# Substitution series in a minibinder against the MyD88-B death domain

The target was the death domain of myeloid differentiation primary response protein MyD88-B from Xenopus laevis.

Target sequence: RLCLYLNPNAVVAADWTRLAEEMGYDYLEIRNFDRYPDSTMKLLEDWQKKCFRATVGGLLEMLKKMERNDILTDLAPLI

Starting binder sequence: MVLSPADRESIRRELDDMPIRIVIAELRAQSGGPFASLRTVVRVIRSYARPIIRRVDRAARRRARAR

A model of the two together, with the target as the first chain:
Amino acid sequence: RLCLYLNPNAVVAADWTRLAEEMGYDYLEIRNFDRYPDSTMKLLEDWQKKCFRATVGGLLEMLKKMERNDILTDLAPLI
Amino acid sequence: MVLSPADRESIRRELDDMPIRIVIAELRAQSGGPFASLRTVVRVIRSYARPIIRRVDRAARRRARAR
């Protein structure tokens, strides 16, 4: 059984890496971001540079696709 | 209040036109913001989304009262 696989701490620790995968980043790019204490910010800054139409709506849609309604809260039914 | 499909589409369009750089700038301005979790990023997004949602909701309530 994979009960340890569902550890909430492990899931939280991987939050931005799953988002980066959804955005299309590969393993080496993600590992490079992980070198920074502000990894989430580095990811968003790089995404904004690479994707001219990097938008709030686009980010929220990716989070919804990843089933992160726990983060989306009252926004989830609206997107 | 339950928003109509057209109202939800209006909200989605405005969010799709909101560049992520606005959120990045806000995070950089906040103490500790560059080290924000993904949950904190969404909290900032919610602060920008709420005025849009309130405006659409107000308009929907006005339409309901006019009947």

All structures and effects on binding were computed rather than measured, and are presumably reasonable estimates.

## Candidate 1

Changing binder arginine 28 to lysine and alanine 36 to valine raised predicted affinity. Lys28 kept the salt bridge to target Glu45 and also lay against target Met41. Val36 reached the same methionine and hydrogen-bonded through its backbone to target Thr40, which alanine had only grazed. Better coverage of the hydrophobic methionine may explain the gain, and the pair became the baseline.

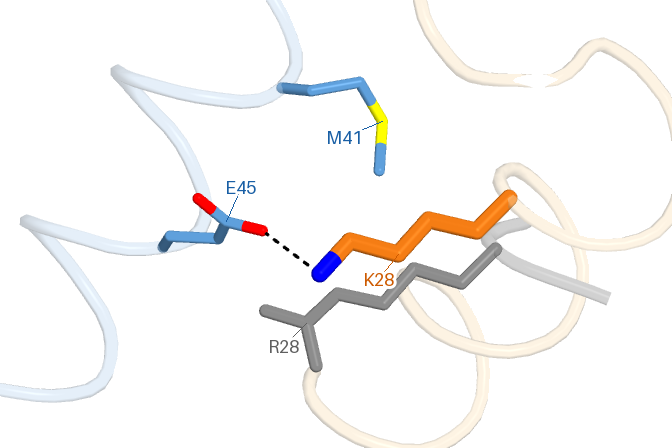
Binder arginine 28 to lysine, with the old side chain gray, the new one orange, and target Met41 and Glu45 blue. Each close-up shows one of several predicted models, with close polar atoms joined by dashes; a bond that most other predictions lack is treated as absent in the text.

## Candidate 2

With isoleucine 20 to methionine and arginine 50 to valine, predicted affinity was lower than the baseline's. Met20 stayed against target Trp47, Val56 and Leu59 but left Gln48, while Val50 gave up a marginal contact with target Asp74. These small changes did not clearly explain the decline. The baseline was retained.

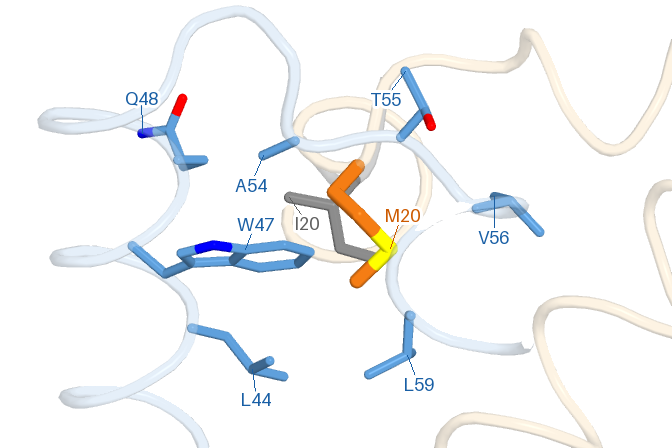
Binder isoleucine 20 to methionine among target Trp47, Gln48, Val56 and Leu59.

## Candidate 3

Aspartate 16 to serine, glutamate 26 to glycine and proline 34 to glycine gave slightly lower predicted affinity and were dropped. Ser16 gained a backbone hydrogen bond with target Gly57 as binder Leu15 lost one. Gly34 barely reached target Pro37, where proline had rested, and binder Val36 left target Met41. Binder position 26 had no stable contact either way, but the glycines may have loosened the second helix and following loop.

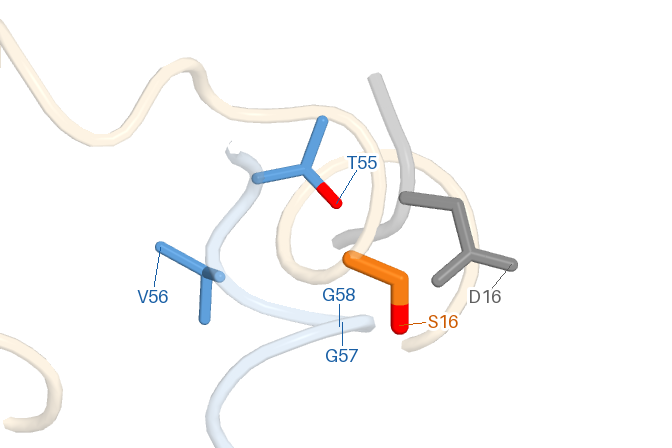
Binder aspartate 16 to serine beside target Thr55, Val56, Gly57 and Gly58.

## Candidate 4

Aspartate 16 to asparagine with phenylalanine 35 to proline lowered predicted affinity. Asn16 exchanged a hydrogen bond to target Thr55 for bonds to Arg53 and Gly58. Pro35 lost the backbone bond with target Pro37 and leaned on Asp38. Binder Lys28 and Val36 both left target Met41, and binder Leu38 left target Leu19, suggesting poorer hydrophobic packing. The baseline stood.

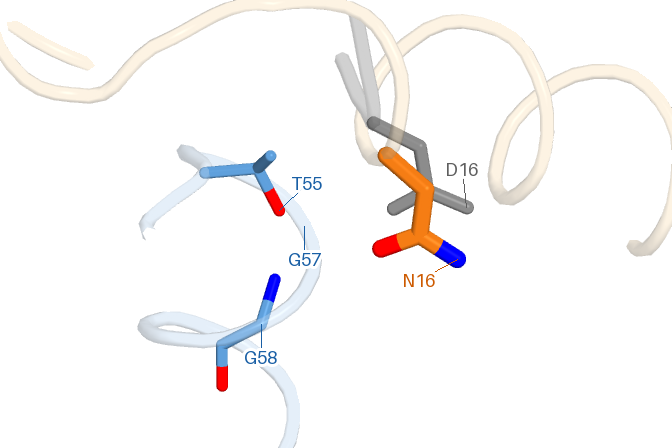
Binder aspartate 16 to asparagine near target Thr55, Gly57 and Gly58.

## Candidate 5

This candidate combined proline 34 to arginine, phenylalanine 35 to proline and tyrosine 48 to phenylalanine. Predicted affinity was lower, so it was set aside. The altered loop residues only brushed target Pro37 and Asp38, and binder position 48 had no lasting contact. Binder Val36 and Leu38 again separated from target Met41 and Leu19, respectively, a possible cause shared with candidate 4.

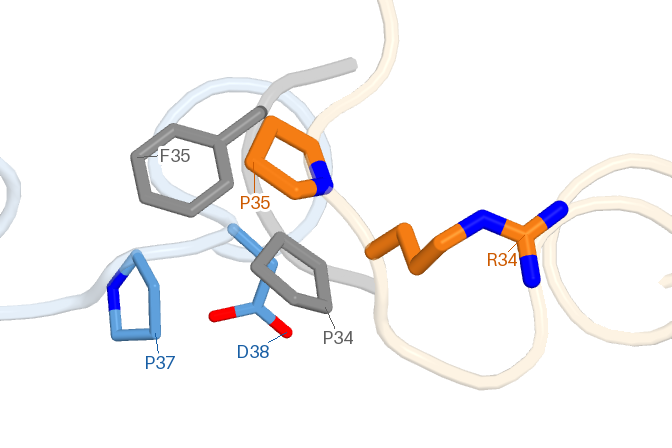
Binder proline 34 to arginine and phenylalanine 35 to proline, with target Pro37 and Asp38.

## Candidate 6

After substitution of methionine 18 to tyrosine, arginine 21 to glutamine and valine 41 to tyrosine, predicted affinity fell. Tyr18 preserved the contacts with target Val56, Gln21 settled against target Gln48, and Tyr41 reached target Thr40 as well as Leu44. However, binder Ile20 lost target Gln48 and binder Leu27 lost target Met41, perhaps because the bulky Tyr41 crowded its neighbors. None of these substitutions was kept.

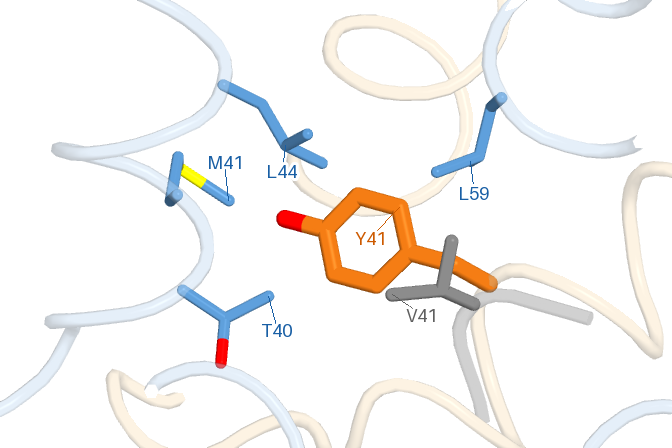
Binder valine 41 to tyrosine beside target Thr40, Met41, Leu44 and Leu59.

## Candidate 7

Aspartate 16 to asparagine, proline 34 to arginine and isoleucine 53 to tyrosine gave higher predicted affinity and formed the new baseline. Asn16 kept its bond to target Thr55 and added packing and a backbone bond at Gly57. Tyr53 replaced isoleucine against target Leu78, while Arg34 made only glancing contacts. Binder Arg12 gained a hydrogen bond to the target Ile79 backbone. The broad aromatic ring may have covered the leucine better, although its contribution was not isolated.

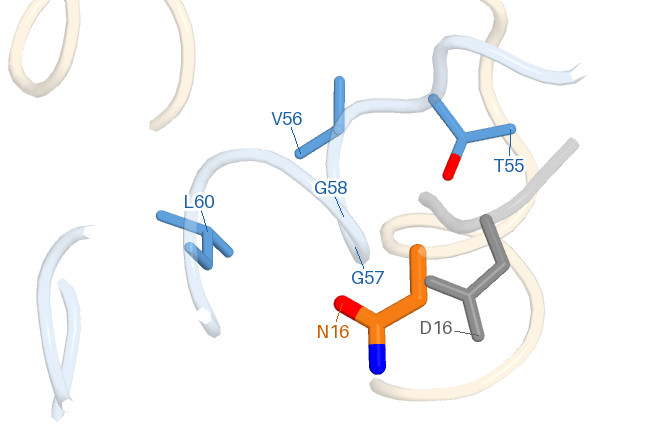
Binder aspartate 16 to asparagine, with target Thr55, Val56, Gly57 and Leu60.

## Candidate 8

Pairing isoleucine 20 to methionine with phenylalanine 35 to proline left predicted affinity slightly higher, and both were carried forward. Met20 kept all of isoleucine's contacts except target Gln48. Pro35, like the phenylalanine in this baseline, only skimmed target Pro37. Binder Arg8 gained a hydrogen bond to the target Pro77 backbone. Both substitutions had appeared in unfavorable candidates, so their effects probably depended on the surrounding sequence.

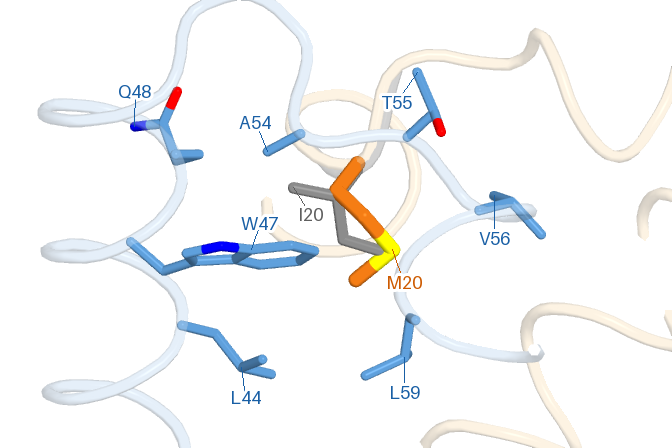
Binder isoleucine 20 to methionine near target Trp47, Gln48, Ala54 and Val56.

## Candidate 9

Methionine 18 to phenylalanine and arginine 21 to leucine left predicted affinity about the same. Phe18 reproduced the backbone bond and packing at target Val56. Leu21 sat more firmly against target Gln48 than arginine had, but binder Ile24 and Lys28 lost packing on target Glu45 and Met41, respectively. Gains and losses may have canceled, and the baseline was unchanged.

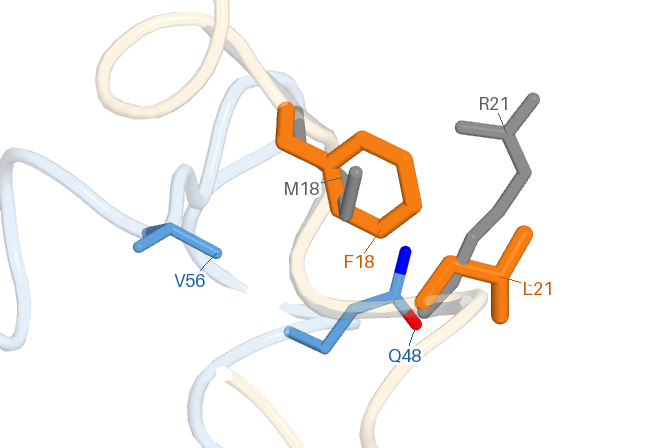
Binder methionine 18 to phenylalanine and arginine 21 to leucine, with target Gln48 and Val56.

## Candidate 10

With arginine 12 to leucine, proline 35 to methionine and valine 42 to threonine, predicted affinity was far lower. Leu12 lost the hydrogen bond and packing at target Ile79 and met Glu61 instead, while Met35 reached target Val12. Thr42 traded target Ile71 and Leu72 for Leu75, and binder Asn16 lost its backbone bonds. Removing the arginine and placing a hydroxyl on a hydrophobic surface could both have contributed. The candidate was discarded.

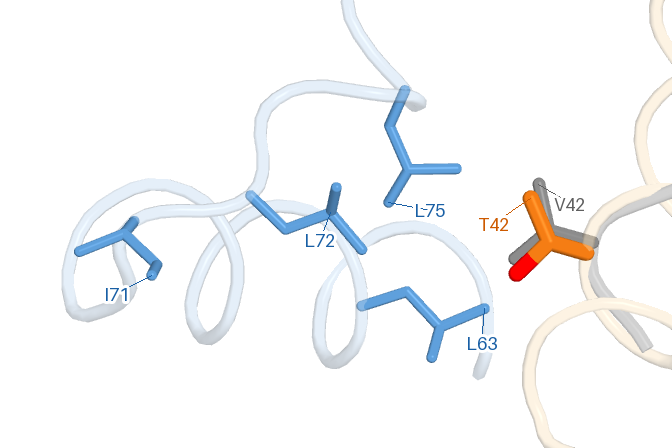
Binder valine 42 to threonine among target Leu63, Ile71, Leu72 and Leu75.

## Candidate 11

Asparagine 16 to serine, with the reversion of methionine 20 to isoleucine, made little difference to predicted affinity. Ser16 retained the backbone bonds to target Thr55 and Gly57 without packing on the latter, and Ile20 regained target Gln48. Either pair of side chains apparently suited this surface. The baseline remained in place.

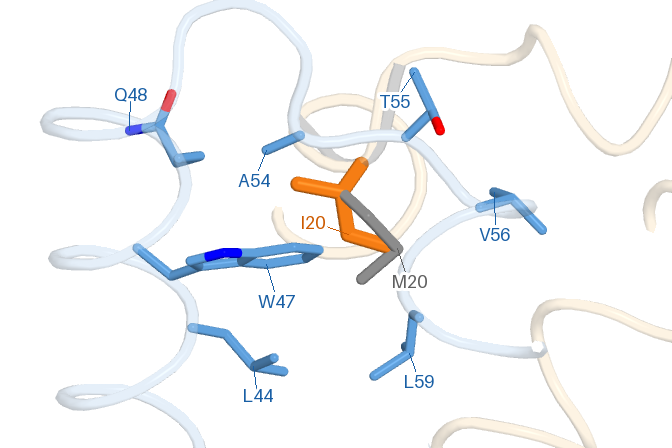
Binder methionine 20 to isoleucine beside target Trp47, Gln48, Val56 and Leu59.

## Candidate 12

Serine 4 to threonine, arginine 50 to glutamate and arginine 65 to alanine yielded essentially unchanged predicted affinity and were not adopted. Binder positions 4 and 65 had no persistent target contact, and position 50 only grazed target Leu78 with either charge. Their peripheral placement probably explains the tolerance.

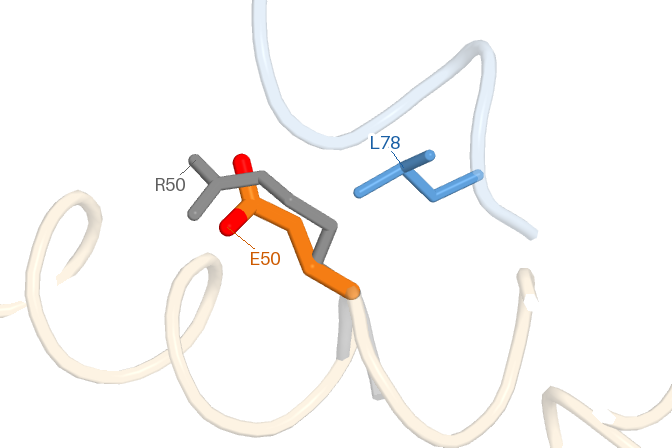
Binder arginine 50 to glutamate near target Leu78.

## Candidate 13

Changing arginine 8 to leucine, asparagine 16 to threonine and methionine 18 to glutamine lowered predicted affinity. Thr16 and Gln18 maintained their predecessors' contacts. Leu8, whose side chain cannot donate a hydrogen bond, lost target Pro77, and binder Arg12 also lost its bond to target Ile79. Looser attachment of the first helix was therefore a plausible cause. The baseline was kept.

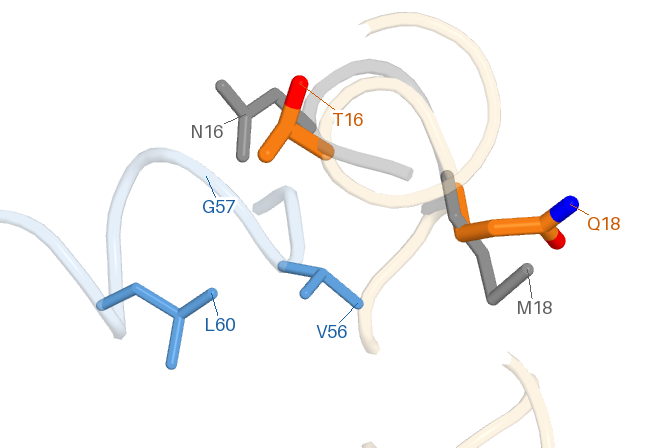
Binder asparagine 16 to threonine and methionine 18 to glutamine, with target Val56, Gly57 and Leu60.

## Candidate 14

Arginine 12 to phenylalanine, valine 36 to glutamine and alanine 49 to leucine produced much lower predicted affinity and were rejected. Gln36 kept valine's contacts, and Leu49 reached target Ile79 in addition to Leu78. Phe12 still touched target Ile79 but could not hydrogen-bond to it. Binder Arg8 and Asn16 lost bonds to target Pro77 and Thr55, respectively, suggesting that the new hydrophobic side chains had shifted the first helix.

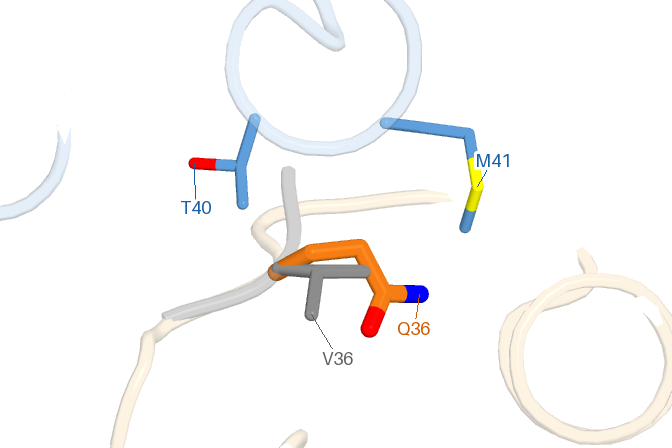
Binder valine 36 to glutamine beside target Thr40 and Met41.

## Candidate 15

With methionine 1 to serine, arginine 50 to valine and arginine 65 to alanine, predicted affinity was slightly higher, and all three were retained. Binder positions 1 and 65 made no stable target contact, and Val50 brushed target Leu78 as arginine had. Binder Ala49 lost its packing on that leucine. The contacts did not explain the gain.

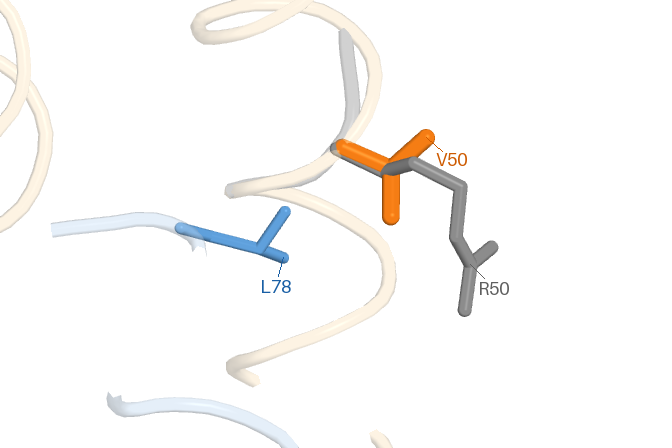
Binder arginine 50 to valine near target Leu78.

## Final design and target preferences

Candidate 15 was the best overall, with far higher predicted affinity than the start and a confidently modelled interface. It combined the substitutions of candidates 1, 7, 8 and 15.

Final sequence: SVLSPADRESIRRELNDMPMRIVIAELKAQSGGRPVSLRTVVRVIRSYAVPIYRRVDRAARRRAAAR

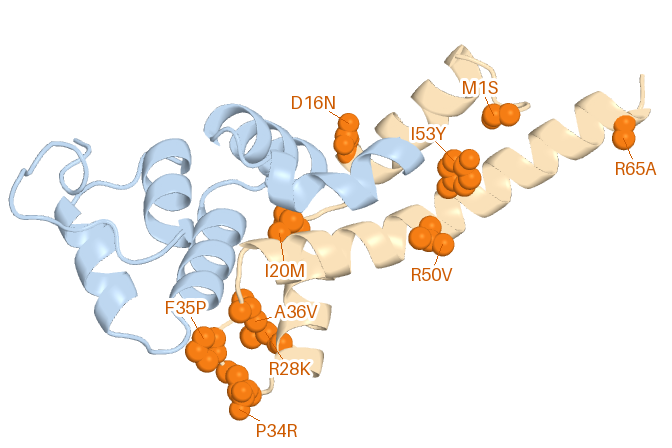
The final complex, with the target pale blue, the binder pale orange and side chains differing from the start as orange spheres.

The predictions favored a hydrophobic center. Binder position 20 took methionine or isoleucine against target Trp47, Val56 and Leu59, with binder Ile24 on target Leu44. Binder Leu27, Lys28 and Val36 covered target Met41. Along the third helix, binder Leu38, Val42, Ile45 and Tyr53 met target Leu19, Ile71, Val56 and Leu78, respectively.

Around this center, the predictions favored arginines at binder positions 8 and 12, bonded to the target backbone at Pro77 and Ile79, and salt bridges from binder Lys28 and Arg39 to target Glu45 and Asp70. Binder positions 16 and 18 bonded through their backbones, accepting asparagine or serine and methionine or phenylalanine, respectively.

Changes to avoid, each tested only in combination, were hydrophobic replacements for binder Arg12 or Arg8, polar threonine at position 42, bulky tyrosine at position 41 and, more mildly, glycines at positions 26 and 34.